# Shaping a helical minibinder against ribosomal protein uS4

A phenylalanine sits between two valines on a loop near the end of the target chain, a greasy stretch in a site otherwise rich in arginine. The target is the small ribosomal subunit protein uS4 from the Parcubacteria group, and the binder is a 71-residue miniprotein with two helices. Every structure and binding outcome here comes from computation, not measurement.

Target sequence: MRVSCKTCRRFNISVCGREKCALRRKPYPPGIHGRDKRRRREGTEYSKQLHEKQVVRFSYGLSEGQFRGYVKRALAGHGGDVIKKLVESLEMRLDNIVYRLGFAPTRAMARQLVAHGHFSVDDKRVFVPSYKVRVGQKISICERSQAKGTFTNLDITLKKQQTPQWLSLDPAKREGMVGALPNIEDMVRLFNIKSIIEYYSR

Starting binder: QEEEELEAFYRKMDEEFDVWYRKNLAEHDKLLAKLKADPKASEEDIEDIKRQKEIVKEEWADDQEYRRENQ

A model of the two together, with the target as the first chain:
Amino acid sequence: MRVSCKTCRRFNISVCGREKCALRRKPYPPGIHGRDKRRRREGTEYSKQLHEKQVVRFSYGLSEGQFRGYVKRALAGHGGDVIKKLVESLEMRLDNIVYRLGFAPTRAMARQLVAHGHFSVDDKRVFVPSYKVRVGQKISICERSQAKGTFTNLDITLKKQQTPQWLSLDPAKREGMVGALPNIEDMVRLFNIKSIIEYYSR
Amino acid sequence: QEEEELEAFYRKMDEEFDVWYRKNLAEHDKLLAKLKADPKASEEDIEDIKRQKEIVKEEWADDQEYRRENQ
Repeated sequence: MRVSCKTCRRFNISVCGREKCALRRKPYPPGIHGRDKRRRREGTEYSKQLHEKQVVRFSYGLSEGQFRGYVKRALAGHGGDVIKKLVESLEMRLDNIVYRLGFAPTRAMARQLVAHGHFSVDDKRVFVPSYKVRVGQKISICERSQAKGTFTNLDITLKKQQTPQWLSLDPAKREGMVGALPNIEDMVRLFNIKSIIEYYSR
Repeated sequence: QEEEELEAFYRKMDEEFDVWYRKNLAEHDKLLAKLKADPKASEEDIEDIKRQKEIVKEEWADDQEYRRENQ
């Protein structure tokens, strides 16, 4: 499904997957008064919580049921930091890690590539984008996939790729490794995770 | 009107996941059939794909339950 940058601005959510999404330049609804005034009431606590939830959900490309499932499991955990559990559940998805390593340009493409069997975790093929990768596991492109046109320009991309500190990348081998758990503080800085938890705790 | 349009966009995205789940489960079944017919395939290989299939089934069941509750 092709999505215009106008859609991203209308919903204040980057749903197009483009690096140059217009939302980054004009983070307000389209129209004469979109920057300072909105036709609907912004600022209701529910409406703000809903918006924050959708921002994160779309960032990871998840259905509502998938996302709700992650939040419910994080809330049900005994003795745990709910924010930490939620961030780890989202970030440790194989499709997300494929994206962060630079093997795919968007999480949507990463999901498609994983589902088509292009990736292995510790040399075993994994077809499930939601597969939970663990610390110490190696991510690689399956041997028979290496020559496919999907990965034609990958070497150039990987040489320029900057990965988060908790991931390591060997561009020559086209391999990644999960060296640590995700950095919670980077995620809390980008997303209002607390609001999301409140939305589902009502 | 904007809220209705946004809600329709979300619904369309969620419905596309049903098609995806069906395809993904079918691919797991094809792979299992291939592995079971392959004398070189280990029982561990077969069990690994079964575990992956169960992950997909659980996610799909969660989505179906959510949609029933919110239709």

That phenylalanine is the target's Phe127, and the binder's second helix lies along its loop before continuing to target residues Ser63 through Arg73. The first helix runs from the target's N-terminal region past Phe58 and Arg111 to the same loop. Each candidate below is built from the running best, which begins as the starting binder, and all substitutions are in the binder.

1. The binder with p.Glu44Leu and p.Glu59Thr is predicted to underperform the running best by a wide margin. Both positions are on the second helix, where Glu44 forms a salt bridge with the target's Lys124 and Glu59 hydrogen-bonds to the target's Ser130. Leucine has no charge and threonine has less reach, so both links are plausibly at risk. The candidate cannot be placed reliably on the target, however, and neither substitution can be singled out. The starting binder stays.

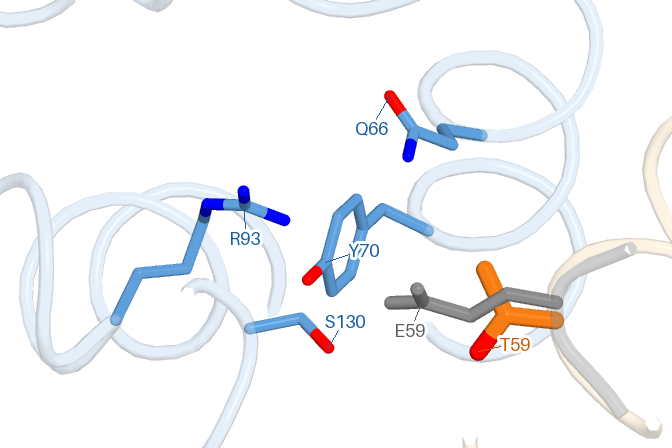
The p.Glu59Thr variant is laid onto the earlier pose near target Gln66, Tyr70, Arg93 and Ser130, with the old side chain gray, the new one orange and target residues blue. In every panel, a dashed line is a polar contact in that particular model; the discussion ignores those that don't recur across predictions.

2. What is modeled in this case is p.Phe17Trp with p.Tyr21His, and the pair appears to enhance binding greatly. Phe17, midway along the first helix, rests against the target's Leu62, Ser63 and Arg111. Tryptophan keeps these neighbors and extends to the target's Gln66, while His21 preserves the hydrogen bond that tyrosine makes to that same glutamine. Binder Asp63 slips off the target's Gly65. The broader ring may cover this patch more fully, although the credit belongs to the pair. Both substitutions are carried forward.

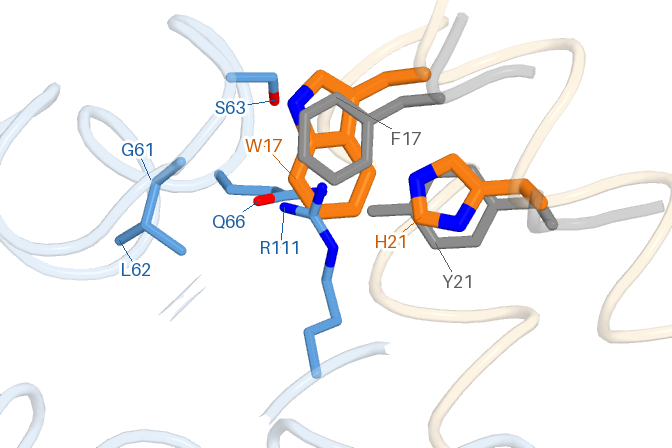
The p.Phe17Trp and p.Tyr21His substitutions are shown with target Gly61, Leu62, Ser63, Gln66 and Arg111.

3. Bearing p.Met13Leu and p.Glu69Leu, the binder is expected to bind the target much less strongly. On the first helix, leucine touches the target's Met1 and Phe58 just as methionine does. Near the end of the second, Leu69 gives up the glutamate's salt bridge to the target's Arg68 and finds no lasting partner, though binder Tyr66 gains a hydrogen bond to the target's Glu64. The broken charge pair is the visible cost, but a poorer fit of branched leucine at 13 could also contribute. Neither is kept.

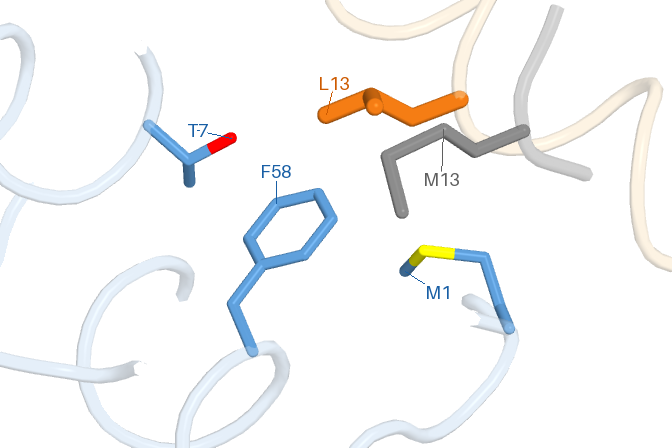
Position 13 carries p.Met13Leu beside target Met1, Thr7 and Phe58.

4. What p.Glu16Asp does, basically, is reduce predicted binding sharply. This first-helix residue touches the target's Met1 both before and after, and its charge stays the same. The only loss is distant, between binder Glu59 and the target's Gln66, so the contacts do little to explain such a drop. Aspartate is a poorer helix former than glutamate, which may matter here. Glu16 stays.

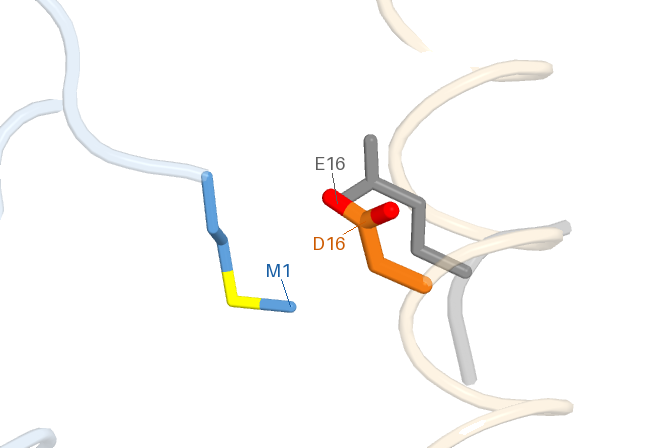
The p.Glu16Asp substitution appears next to target Met1.

5. Grafting p.Asp14Tyr onto the running best greatly loosens its modeled grip on the target. From the first helix, Asp14 makes a salt bridge with the target's Arg57 and a hydrogen bond to the backbone of the target's Glu64. Tyrosine merely leans on Glu64. Nearby, binder Phe9 and Tyr10 lose the target's Phe11 and Gln54, respectively, and new contacts from binder Glu2, Trp20 and Asn24 do not compensate. The spot seems to suit a compact carboxylate that can serve both partners, and Asp14 is retained.

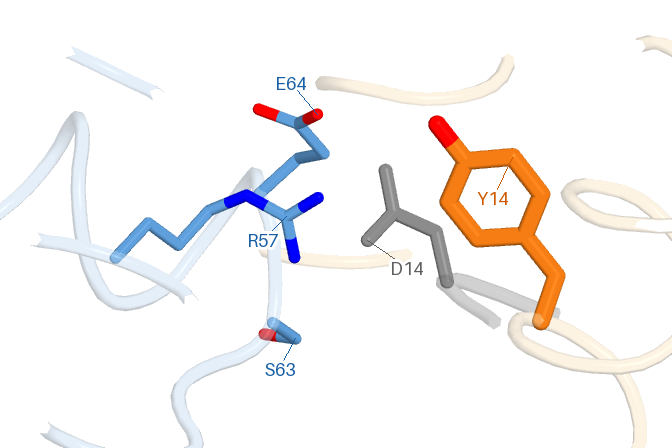
Target Arg57, Ser63 and Glu64 are drawn around p.Asp14Tyr.

6. With p.Asp62Leu and p.Arg67Gln on the binder, predicted binding is up against the running best. On the second helix, position 62 trades a salt bridge with the target's Arg73 for nonpolar contact with the target's Gly65, while binder Glu59 loses touch with the target's Gln66. Position 67 has no lasting contact in either form. Glycine leaves a bare patch of helix that leucine may cover well, and removing an arginine could ease repulsion from a basic target. The two effects cannot be separated, and both substitutions join the running best.

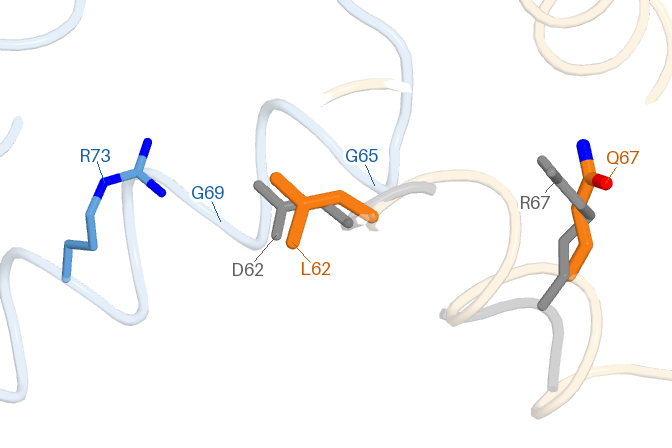
The p.Asp62Leu and p.Arg67Gln substitutions are shown with target Gly65, Gly69 and Arg73.

7. The binder with p.Phe9Lys and p.Trp17Phe underperforms the running best in the prediction. Phe9, early in the first helix, nestles among the target's Val3, Thr7 and Phe11, whereas lysine holds none of them. Binder Glu5 and Leu6 also let go of the target's Arg10 and Phe11. Returning to phenylalanine at 17 gives up the target's Gln66, and binder Tyr66 picks up the target's Gly65. A charge facing a largely nonpolar patch and a smaller ring are both plausible costs. The candidate is set aside.

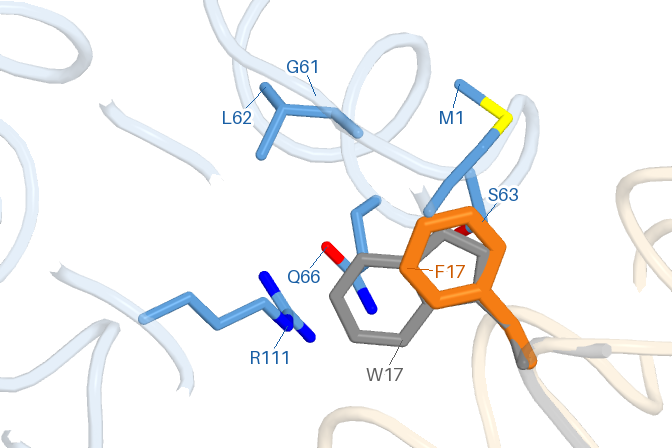
Position 17 carries p.Trp17Phe among target Met1, Gly61, Leu62, Ser63, Gln66 and Arg111.

8. Modeled here are p.Glu16Tyr and p.Tyr66Leu, which together appear to impair binding. Tyr16 stays against the target's Met1 and adds a hydrogen bond to the target's Arg111. Late in the second helix, Leu66 keeps the target's Glu64 and Arg68 as neighbors. Other contacts shuffle: binder Trp17 exchanges the target's Met1 and Gln66 for Gly61, and binder Val56 loses the target's Val128. Tyrosine may crowd the adjacent tryptophan, or leucine may cover less than a ring does. The running best is unchanged.

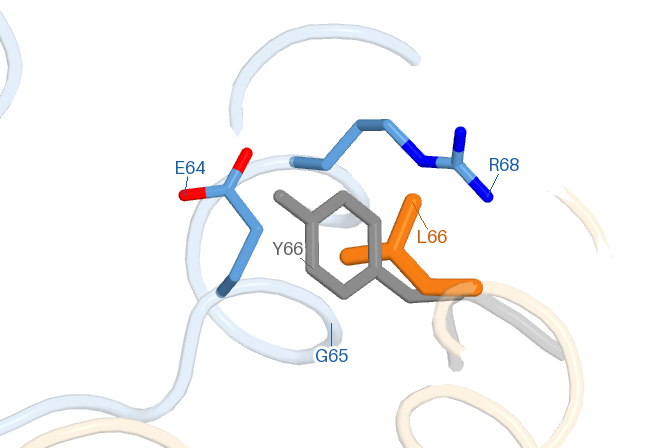
The p.Tyr66Leu substitution is drawn with target Glu64, Gly65 and Arg68.

9. Bearing p.Asp48Ser and p.Ile55Arg, the binder is predicted to bind less strongly. Both lie on the second helix near the target's Phe127 loop. Asp48 only grazes the target's Arg125, and serine makes no lasting contact. Arg55 leaves the target's Val128, isoleucine's partner, for the target's Tyr131. Binder Glu44 loses its salt bridge to the target's Lys124, while binder Glu59 and Asp63 gain hydrogen bonds. Giving up a nonpolar match while becoming more positive beside a basic loop probably hurts. Neither substitution is adopted.

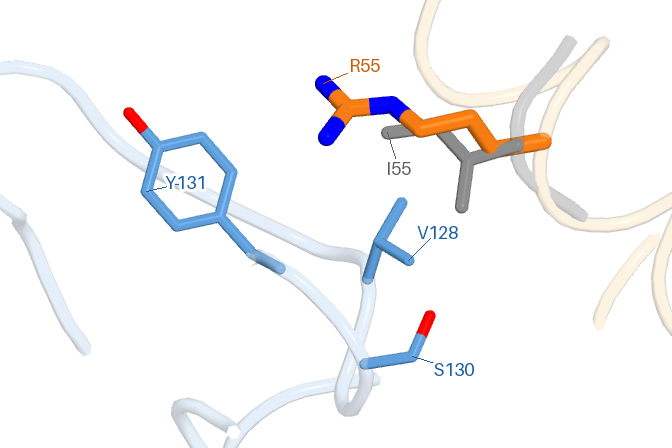
Target Val128, Ser130 and Tyr131 are shown near p.Ile55Arg.

10. In the model, p.Tyr66Trp leaves binding essentially as it was. Tryptophan lies against the target's Glu64 and Arg68, as tyrosine does. Far away, the target's Met1 loses binder Trp17 and gains contacts with binder Lys12 and Glu16. Either flat ring can apparently rest on the long side chains facing position 66, with no evident reward for extra size. Tyr66 remains.

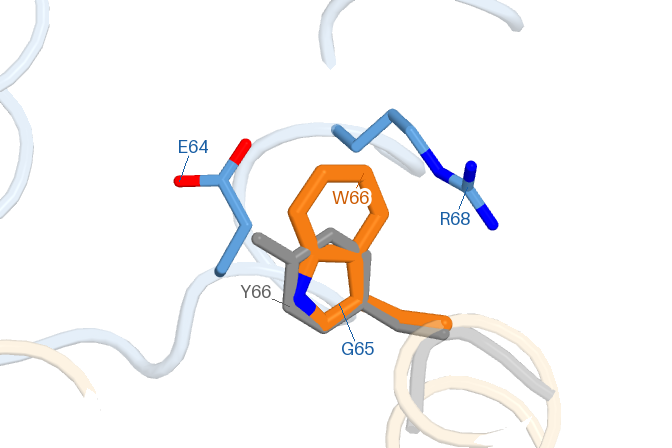
Position 66 carries p.Tyr66Trp beside target Glu64, Gly65 and Arg68.

11. Grafting p.His21Leu and p.Tyr66Glu onto the running best is expected to loosen its grip considerably. His21 now only brushes the target's Gln66, and leucine brushes that residue and the target's Ser63. Binder Glu66 gains a salt bridge with the target's Arg68 but also approaches the target's Glu64, bringing negative charges together. Binder Trp17 loses the target's Arg111, while binder Glu59 gains a hydrogen bond to the target's Gln66. Repulsion may offset the new bridge, though the change at 21 could share the blame. Both are dropped.

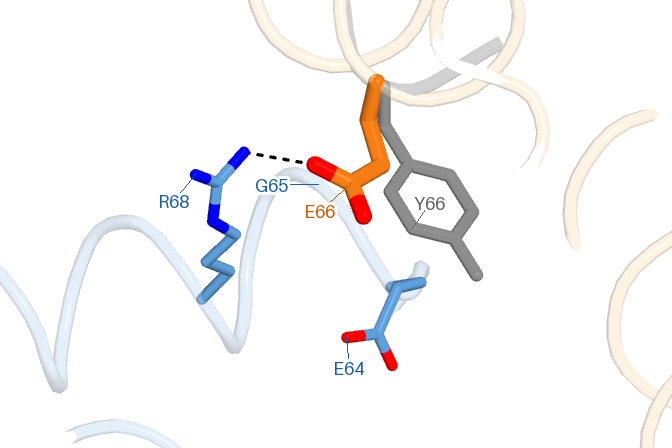
The p.Tyr66Glu substitution is shown among target Glu64, Gly65 and Arg68.

12. With p.Glu5Gln on the binder, computed binding is about flat against the running best. Near the start of the first helix, the salt bridge to the target's Arg10 becomes a hydrogen bond, and glutamine also touches the target's Phe11. A neutral polar group of the same length seems sufficient at this end of the interface. Glu5 stays in place.

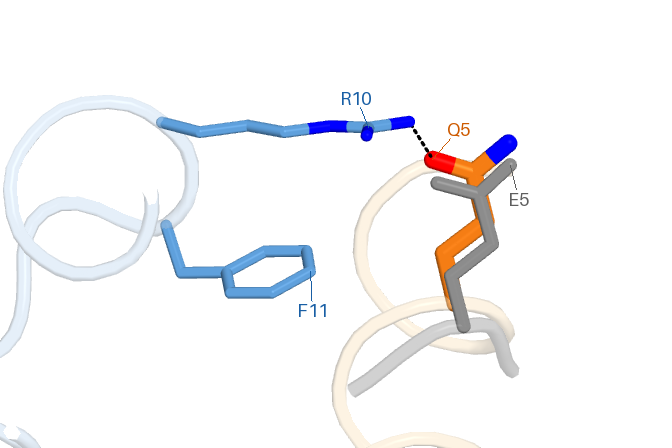
Target Arg10 and Phe11 are drawn with p.Glu5Gln.

13. The binder with p.Ile49Val and p.Gln52Arg is predicted to fall far short of the running best. On the second helix, Ile49 touches the target's Phe127, which the shorter valine no longer holds. Gln52 hydrogen-bonds to the backbone of the target's Arg125 and Phe127, whereas arginine only lies against Phe127 and Val128. Binder Leu31 and Val56 lose the loop too, despite some gains elsewhere. Glutamine's amide can both donate and accept hydrogen bonds, which likely suits exposed backbone, but the substitutions are not tested apart. Neither survives.

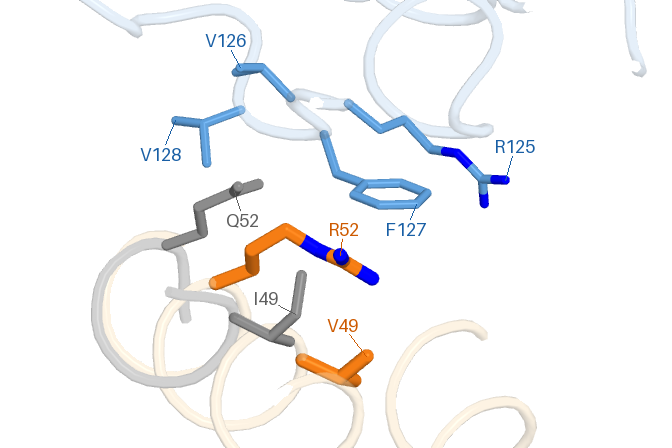
The p.Gln52Arg and p.Ile49Val substitutions are shown with target Arg125, Val126, Phe127 and Val128.

14. This model carries p.Trp17Ala and p.Asp48Gln, and they appear to impair binding severely. Trp17 spans the target's Met1, Leu62, Ser63, Gln66 and Arg111, while alanine reaches only Ser63. Binder Phe9 also loses the target's Phe11. Gln48 engages more than aspartate does, touching the target's Lys124 and hydrogen-bonding to the backbone of its Arg125. The space vacated by the ring is the likelier cause, in line with the earlier results at 17. The running best stands.

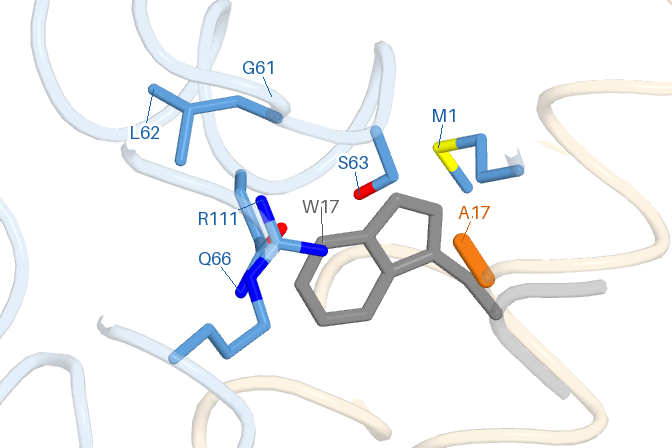
Position 17 carries p.Trp17Ala near target Met1, Gly61, Leu62, Ser63, Gln66 and Arg111.

15. Bearing p.Tyr10Trp and p.Glu16Ala, the binder binds with roughly unchanged predicted strength. On the first helix, Trp10 keeps the target's Gln54 and Phe58 and adds its Ile13 and Val15. Ala16 still touches the target's Met1. A gain and a loss could be cancelling, or both changes may be harmless. Alanine's acceptance hints that aspartate's trouble at 16 is helix preference more than length. The pair is not carried forward.

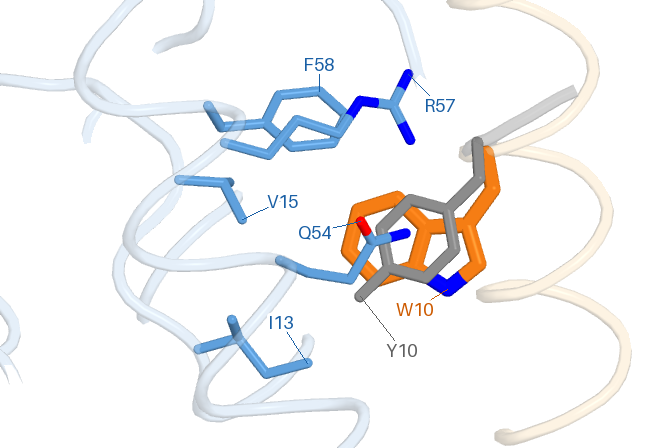
Target Ile13, Val15, Gln54, Arg57 and Phe58 are shown around p.Tyr10Trp.

16. What p.Trp20Phe does, basically, is boost predicted binding. Both rings at this first-helix position meet the target's Arg111, Ala115 and Pro129. The differences lie elsewhere: binder Glu2 gains a salt bridge with the target's Arg41, the backbone of binder Tyr10 hydrogen-bonds to the target's Arg57, and binder Lys12 takes over from Trp17 against the target's Met1. The smaller ring may let the whole helix settle more comfortably. This candidate becomes the running best.

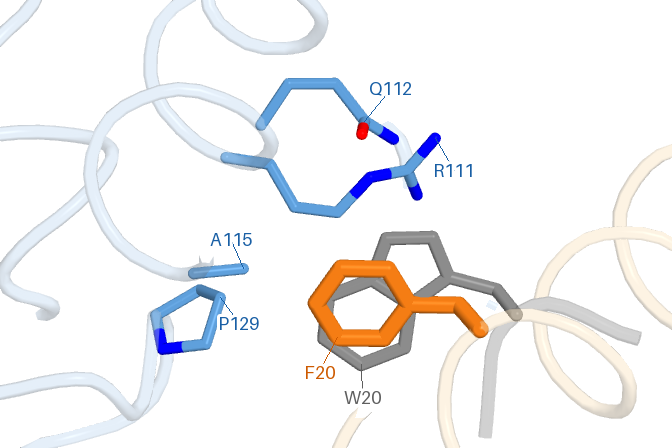
The p.Trp20Phe substitution is drawn with target Arg111, Gln112, Ala115 and Pro129.

17. Grafting p.Met13Glu onto the running best leaves its modeled grip about unchanged. Met13 now rests on the target's Phe58, Gly61 and Leu62, while glutamate instead forms a salt bridge with the target's Arg57, and the pose shifts. Binder Tyr10 gains a hydrogen bond to the target's Gln54, but binder Glu2, Glu5 and Leu6 lose the target's Arg41, Arg10 and Phe11, respectively. The new polar links seem roughly to balance the losses. Met13 is retained.

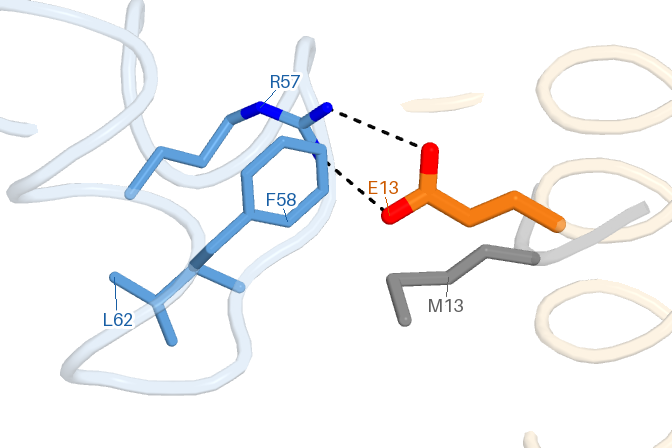
The old binder is laid onto the new pose to show p.Met13Glu with target Arg57, Phe58 and Leu62.

The best design overall is candidate 16, which carries p.Phe17Trp, p.Trp20Phe, p.Tyr21His, p.Asp62Leu and p.Arg67Gln. It is predicted to bind far better than the starting binder, and its interface is modeled with confidence.

Final binder: QEEEELEAFYRKMDEEWDVFHRKNLAEHDKLLAKLKADPKASEEDIEDIKRQKEIVKEEWALDQEYQRENQ

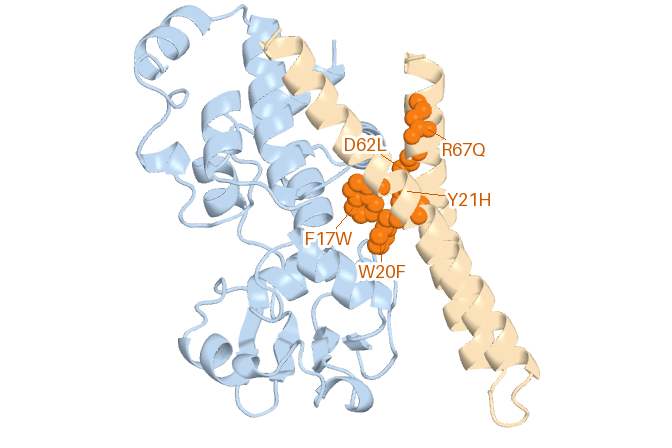
The whole final complex shows the target in pale blue and the binder in pale orange, with side chains that differ from the start as orange spheres.

So what does this target want? On the binder's first helix, the predictions favor aromatic rings sized to their spots: tryptophan at 17 over target Leu62, Ser63 and Arg111, and phenylalanine at 20 beside target Ala115 and Pro129. They also favor aspartate at 14, facing target Arg57. The best model has Phe9 covering the target's N-terminal patch and histidine at 21, while binder positions 5, 10 and 13 show some latitude.

On the second helix, the predictions favor Gln52 against the backbone of the target's Phe127 loop, with nonpolar Ile49 and Ile55 alongside. Further on, they favor Leu62 together with Gln67, an aromatic ring at 66, and keeping the glutamates at 44, 59 and 69. Much of this evidence comes from paired substitutions, so it is less certain for any one position.

The clearest predicted things to avoid are tyrosine at binder position 14 and aspartate at 16. The paired results also argue against a tiny side chain at 17, lysine at 9, arginine at 52 or 55, and an acid at 66 beside the target's Glu64.